Design review of a minibinder against the HPt domain-containing protein from Desulfovibrionaceae

Target sequence: MDTQAAMERLGIDPAGYAPILAVSAREIDKRLELCRAALADGNLADLALHAHTLKSTTSTIGAMKSAQYARSLEHAADAGKIDEAASHLRDLEKELRAVVCSIQAAQREITTTQPAGPTPRS

Starting binder sequence: MSEELREVKEKLMENFERAKNKEDAEDIASALKLLFAEEIDRNYGYTYEEYKKRKKAENAPDDEVDEYLEKVDKLFEFLEKKIKELQ

This is the structural model for those sequences.
């Protein structure tokens, strides 16, 4: 995940990007729990919906490997293939854990560059 | 915090209108959708998906919350329409 490239694509500075990263990390965590609950309930329509949202979220922040796993989960849920969906969700969860760690590390760097803390140049 | 989100949303809208290719427009639109969805969840206590399910079931319209969510829904439709116009 490349936060500089993502900021350049969105055309925003670090102050504007910080809330997007924070929202993305929370959205990923929330959607993973929703995916697990939907799978446990056999609610494949909801599972596909949550997988679709995860695909969009991860694509926006440049986590393209996670986006591919989310697409595979969505497809398996749409096809009614519960065992395949469970396998894809396990793979997706593993990839998204790494993405969330990267977001948290980037948030710490962005937060330390905010003017509320140290002012390194002026 | 909500003032900072307003400025970010406004800047993203400006950049969306100036986007020269479909990929950039899609990334900006997704960022906007994330911010609005989080704002709805934080401020109104239910998700955009719950709103859509309630609207689909033809539950009685409630109040100013439904009016705001309809405005957000129209915005998302506008973003998708503009993306389709890009080559």

All structures and binding changes described here were computed, and none was measured in the lab.

Mutant 1. Once E4D, N15H and A31R were in the starting binder, predicted affinity was far lower. In the starting design, N15 on helix 1 hydrogen-bonded to the backbone of target L10 and G11, A31 on helix 2 lay against target L10, and E4 had no lasting contact. The mutant could not be placed reliably on the target. A long, charged arginine may not have fitted where alanine did, or histidine may have spoiled the backbone hydrogen bonding, but the changes were not tested separately. The starting design remained the template, the best design so far.

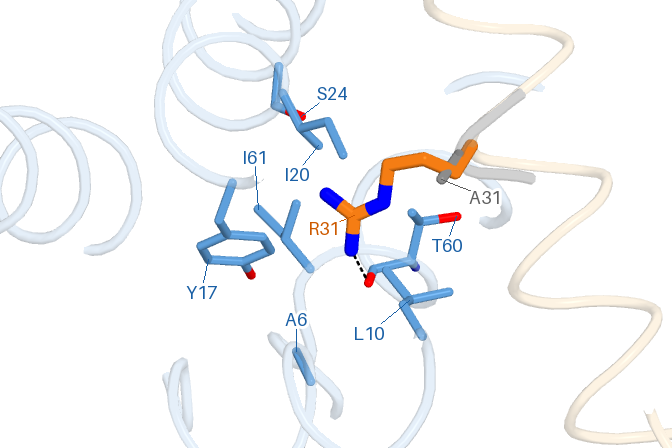
The A31R change near target L10, I20 and T60, with the old side chain in gray, the new one in orange and target residues in blue. Each close-up shows one of several predicted models, with close polar atoms joined by dashes; some don't hold up in repeat predictions, and the text doesn't count them.

Mutant 2. E4K with L34K was a probable large impairment of binding. Binder L34, on helix 2, had rested against target E27 and T57, whereas E4 made no stable contact. Again no dependable binding position emerged. Burying a charged lysine in place of leucine was a plausible cause, although the charge reversal at position 4 could have contributed. Both changes were dropped.

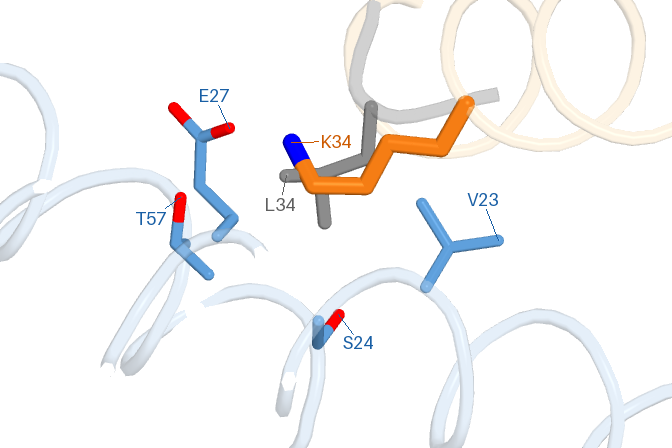
The L34K change beside target V23, S24, E27 and T57.

Mutant 3. In comparison to the template, the binder carrying E38D showed a predicted gain in affinity. On helix 2, aspartate kept the glutamate's salt bridge with target R26 and its packing against target V23. Nearby, binder L34 gained contact with target S24, and binder L35 with target V23. The shorter acid may have let the helix settle more snugly, outweighing a lost hydrogen bond between binder S30 and target T60 and the approach of binder D41 to the like-charged target E27. This mutant became the template.

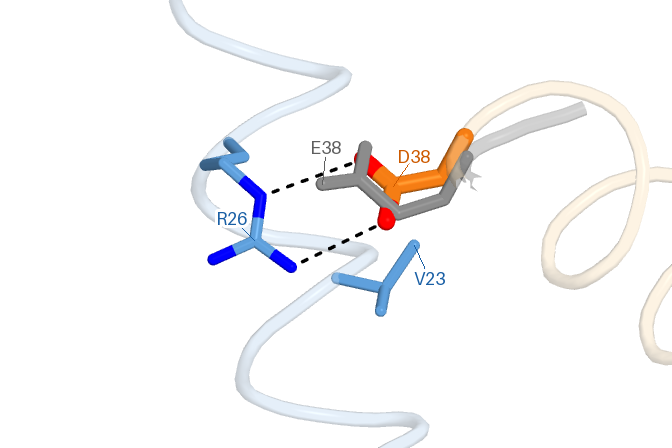
The E38D change with target V23 and R26.

Mutant 4. The binder bearing L5I and S30D was predicted to stick to the target better than the template. On helix 2, S30 had only grazed target S56 and T60, and D30 now sat against S56. On helix 1, I5 merely brushed target P19 and V23, where leucine had packed against P19. Binder D38 gained packing and a backbone hydrogen bond with target E27, despite their like charges, while binder D41 lost its salt bridge to target K30. The fuller contact at position 30 may have helped, but neither change was isolated. Both were carried forward.

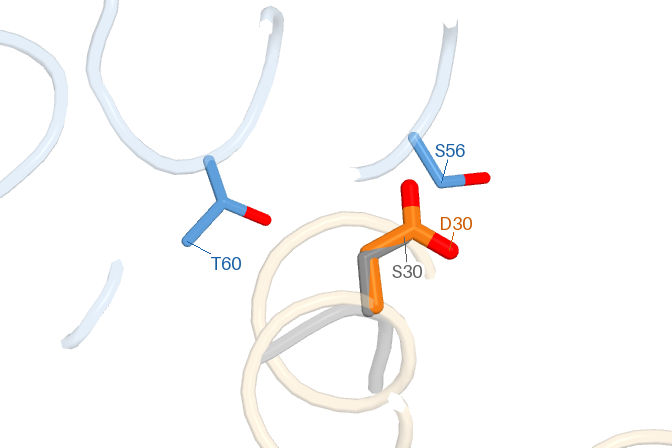
The S30D change with target S56 and T60.

Mutant 5. After D27F, modelled binding was better than that of the template. The aspartate, on helix 2, had formed a salt bridge with target R9. Phenylalanine gave that up and instead packed against target A6, R9, L10, S59 and T60. A broad ring can cover both nonpolar side chains and the aliphatic stem of an arginine, and this burial was apparently worth more than the charge pair. F27 joined the template.

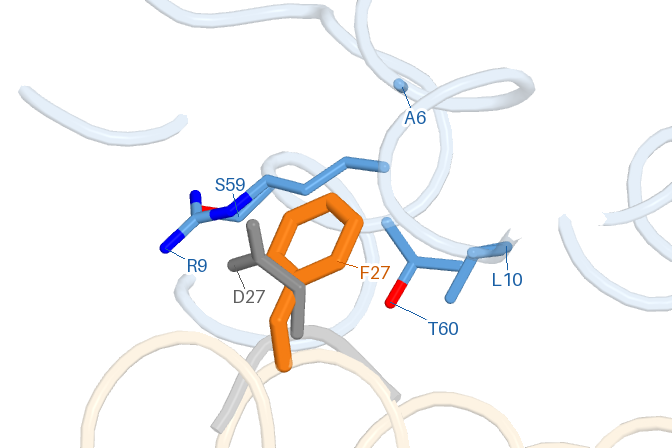
The D27F change among target A6, R9, L10, S59 and T60.

Mutant 6. When R6K, A31G and F76L were introduced, the predicted verdict for binding was essentially no change. Binder positions 6 and 76, on helices 1 and 4, had no regular target contact before or after. Removing the methyl group of A31 gave up its contact with target L10 and left glycine just skimming target T60, while binder D30 gained a hydrogen bond to target S56. Either the methyl mattered little or its loss was offset. The template was kept.

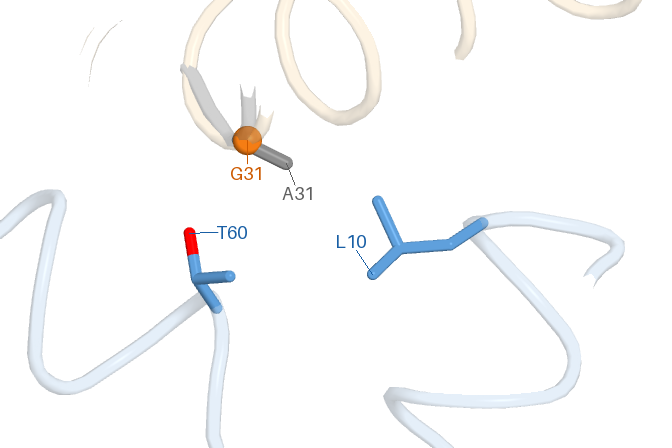
The A31G change near target L10 and T60.

Mutant 7. With F27M in the sequence, predicted affinity was lower. Methionine still reached target A6, R9, L10 and T60, but no longer S59. Further along, binder D41 exchanged a salt bridge with target R31 for one with target K30. Taken with the original aspartate, this suggested that the site rewarded the breadth and rigidity of a ring, which a slender, flexible side chain could not match. F27 stayed.

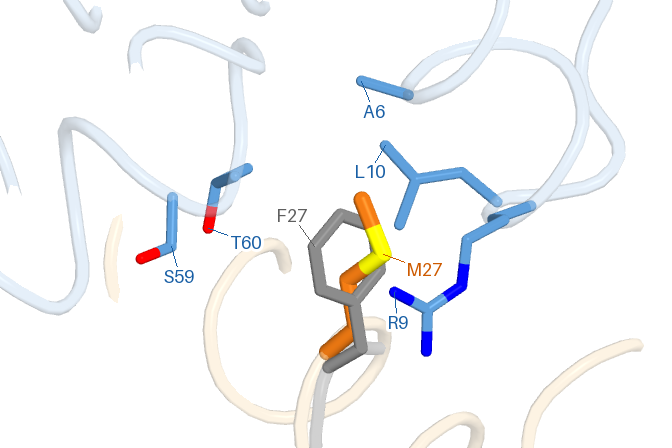
The F27M change among target A6, R9, L10, S59 and T60.

Mutant 8. A37G, E49D and E70S together were a probable improvement on the target. On helix 3, D49 preserved the glutamate's salt bridge with target R31 and its contact with target L49. G37, on helix 2, lost the alanine's faint contact with target E27 and R31, and position 70 on helix 4 stayed out of contact. Binder D41 regained its salt bridge to target K30. Binder D38 moved away from the like charge of target E27, losing its backbone hydrogen bond there, and binder L34 lost contact with target T57. Better charge pairing may have explained the gain, but no single change could be credited. All three entered the template.

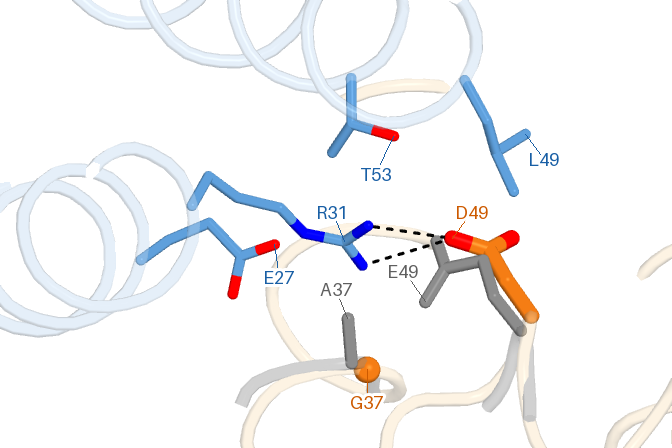
The E49D and A37G changes with target E27, R31, L49 and T53.

Mutant 9. Relative to the template, the binder carrying E39L showed a computed loss of affinity. Neither glutamate nor leucine at this helix 2 position held a contact with the target, so the contacts did not explain the result. E39 was retained.

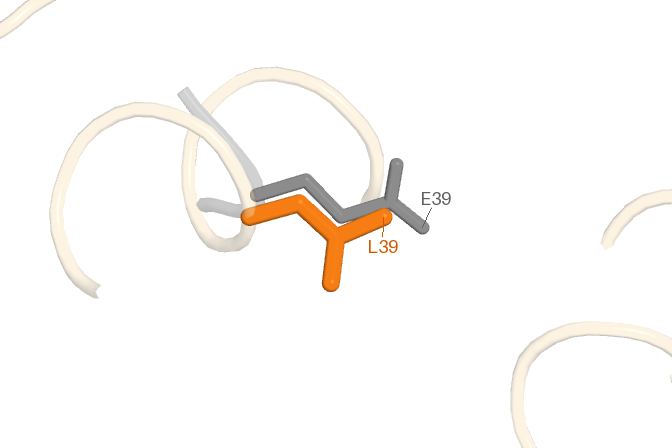
The E39L change, with no target residue close enough to draw.

Mutant 10. The binder bearing E50Q was expected to hold the target far worse than the template. This helix 3 residue had no persistent target contact in either form, although its neighbour, binder D49, lost its packing against target L49. That seemed too little to account for so large a drop. The negative charge may have helped position helix 3 or drawn it toward the target's basic residues, but this was conjecture. The change was discarded.

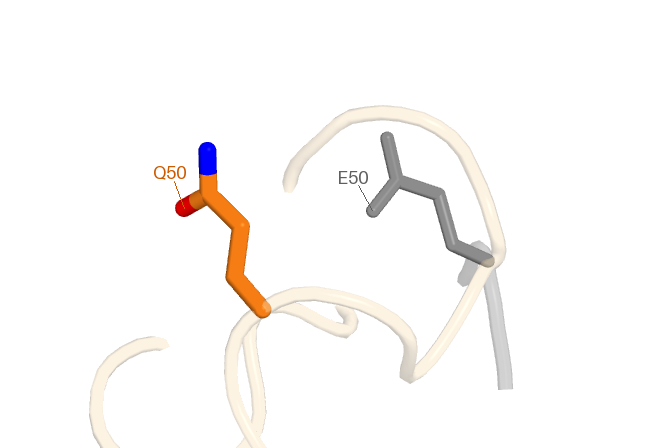
The E50Q change, with the old binder laid onto the new pose and no target residue close enough to draw.

Mutant 11. Following D49W, predicted binding was worse than that of the template. Aspartate had paired with target R31 and lain against target L49, and tryptophan kept no stable contact at all. Binder T47, in the preceding loop, also lost its contact with target R31. Since both glutamate and aspartate had made the salt bridge, this site appeared to need an acid more than a large hydrophobic surface. D49 stayed.

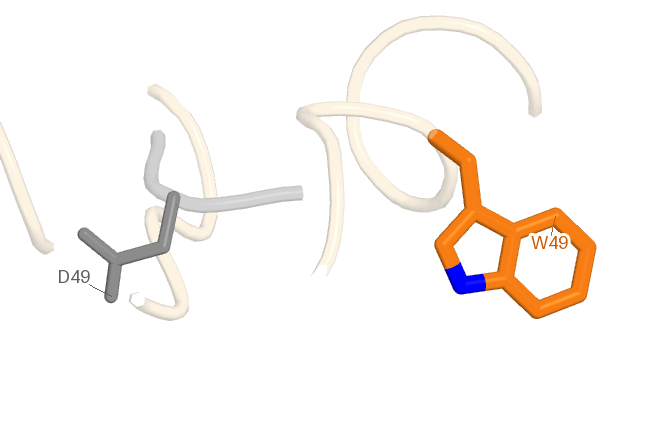
The D49W change, with the old binder laid onto the new pose and no target residue close enough to draw.

Mutant 12. On introducing R42Q, F78Y and L79M, the computed verdict was about the same binding. R42, on helix 2, had sat near the like-charged target R26, and neutral glutamine only grazed that residue. Binder positions 78 and 79 on helix 4 remained out of contact. Removing the apparent repulsion brought no net benefit in this combination, and the template stood.

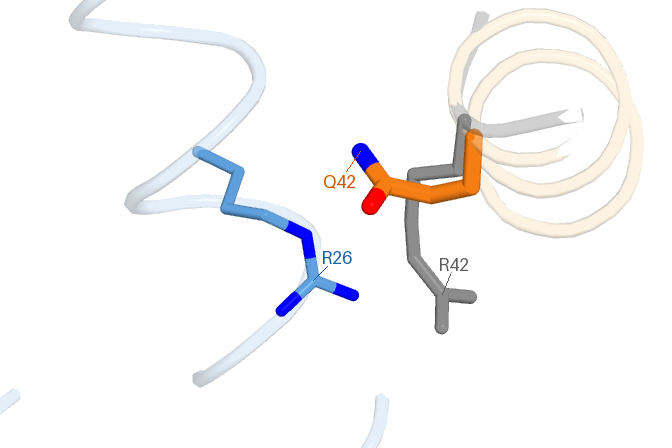
The R42Q change beside target R26.

Mutant 13. Once E7R, L32I and K82R were in place, predicted affinity was essentially unchanged. These binder positions, on helices 1, 2 and 4 respectively, formed no lasting target contacts before or after. That was consistent with their tolerating two conservative swaps and even a charge reversal. None was carried forward.

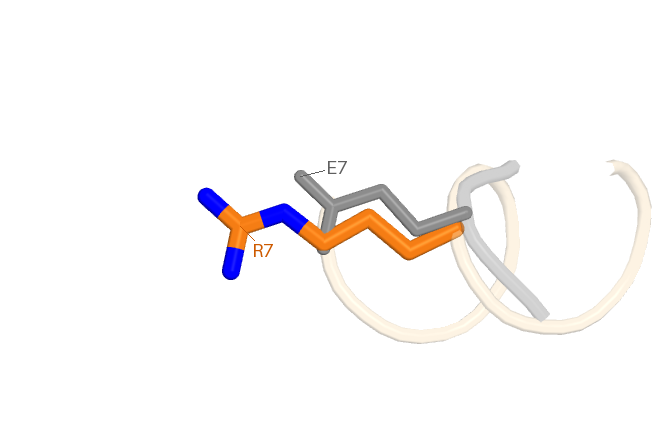
The E7R change, with no target residue close enough to draw.

Mutant 14. R6E, R42Q and E58G on the target were a probable wash. Q42 again replaced the like-charge pairing with a glancing contact on target R26. Binder position 6 on helix 1 and position 58 in a loop had no regular contact in either form. The binder became more negative overall without a predicted gain, suggesting that net charge alone was a poor guide. The template was unchanged.

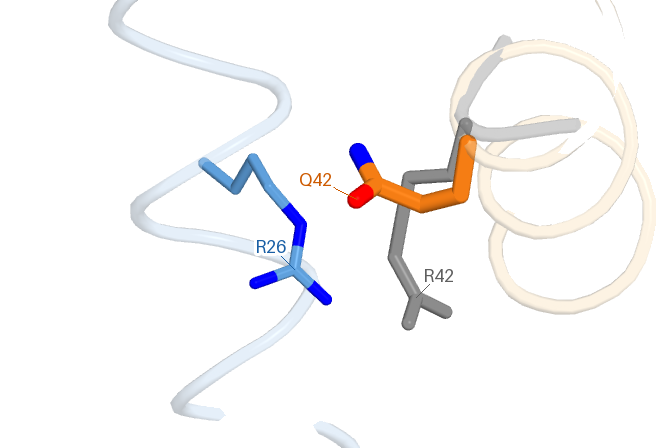
The R42Q change and target R26.

Mutant 15. Compared with the template, the binder carrying L34N showed a predicted loss of affinity. Leucine had nestled against target V23, S24 and E27, and asparagine traded this for a hydrogen bond to S24. Binder A31 gained contact with target T60, while binder T47 lost contact with target R31. The hydrogen bond apparently did not repay the lost nonpolar packing, in keeping with the lysine tried in mutant 2. L34 was retained.

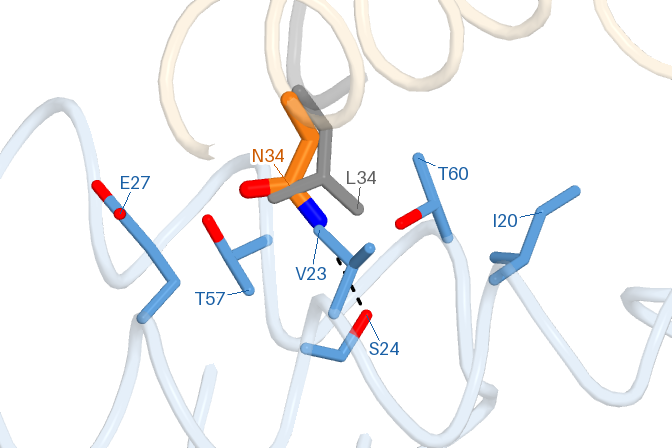
The L34N change among target I20, V23, S24, E27, T57 and T60.

Mutant 16. The binder bearing V8H, E23Y and L34S was predicted to stick far worse than the template. On helix 1, V8 had lain against target G16 and I20. Histidine left I20, packed against target A15 and G16, and hydrogen-bonded to the A15 backbone. On helix 2, Y23 gained packing and a hydrogen bond with target R9, which glutamate had only brushed. S34, however, scarcely reached target V23, and binder L35 also lost contact with V23. Weakened hydrophobic packing was a likely cause, as with the other replacements of L34, but the individual effects could not be separated. All three changes were dropped.

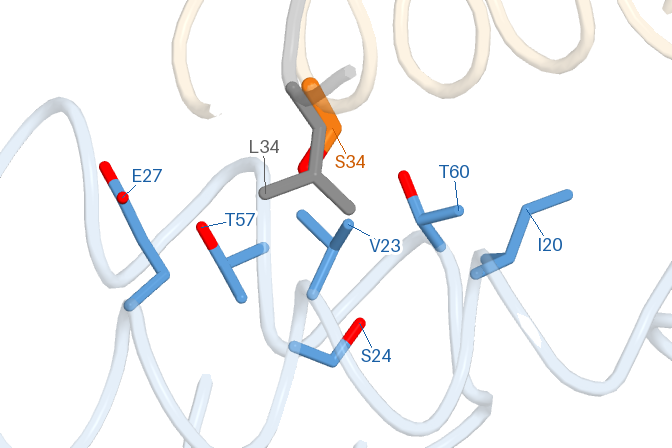
The L34S change among target I20, V23, S24, E27, T57 and T60.

Mutant 17. After K33I, F36Y and E85S, modelled binding was on par with that of the template. Binder positions 33 and 36 lay on helix 2 beside interface residues, yet neither engaged the target before or after, and nor did position 85 on helix 4. The neutral result fitted that lack of contact, and the template was kept.

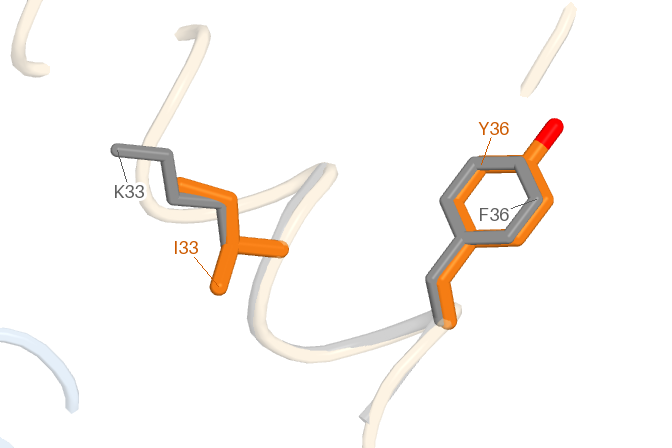
The K33I and F36Y changes, with no target residue close enough to draw.

Mutant 18. When R42Q was introduced alone, the predicted verdict was no appreciable change. Glutamine once more made only light contact with target R26. With no other change to mask an effect, this suggested that the like-charge pairing had cost little, perhaps because flexible arginines can keep their charges in solvent. R42 stayed.

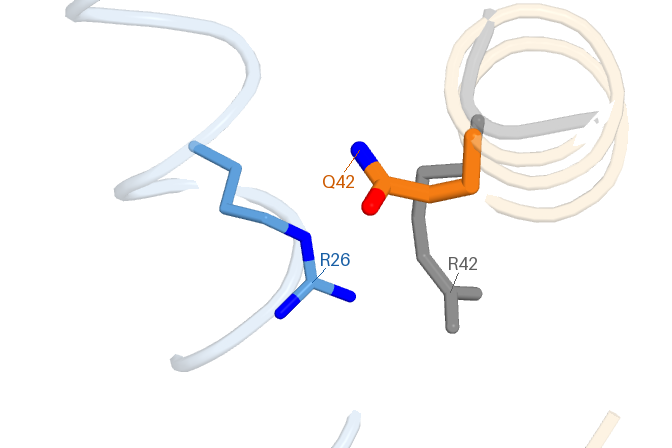
The single R42Q change next to target R26.

The best design overall was mutant 8, which carried L5I, D27F, S30D, A37G, E38D, E49D and E70S. It was predicted to bind far better than the starting design, and its interface was modelled with confidence.

Final binder sequence: MSEEIREVKEKLMENFERAKNKEDAEFIADALKLLFGDEIDRNYGYTYDEYKKRKKAENAPDDEVDEYLSKVDKLFEFLEKKIKELQ

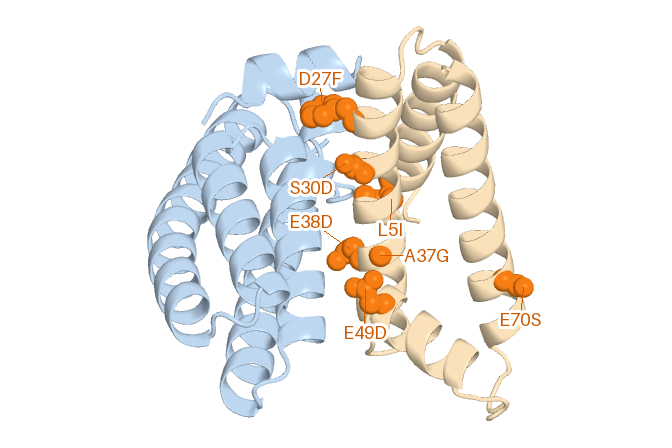
The whole final complex, with the target in pale blue, the binder in pale orange and the side chains that differ from the start as orange spheres.

The predictions favored a binder that laid nonpolar side chains from helix 2 along this target. Position 27 did best with an aromatic ring over target A6, R9, L10, S59 and T60, and position 34 with leucine against target V23, S24 and E27. Binder I28 and a small residue at position 31 adjoined target L10, while binder L35 covered target I20 and V23, and D30 met target S56. Helix 1 added packing from I5, V8, K11 and L12, along with hydrogen bonding from N15 to the backbone of target L10 and G11, although these residues were not tested singly.

Around that core, the predictions favored short acids facing the target's basic residues, with binder D38 paired to target R26, D41 to K30 and D49 to R31. Binder D24 also paired with target R9, and binder K53 with target D46. The changes to avoid were polar or charged residues at position 34, a return to aspartate or a move to methionine at 27, tryptophan at 49, and probably a bulky residue at 31. Binder E39 and especially E50 were worth preserving despite having no stable target contact, whereas neutralizing R42 offered no predicted benefit.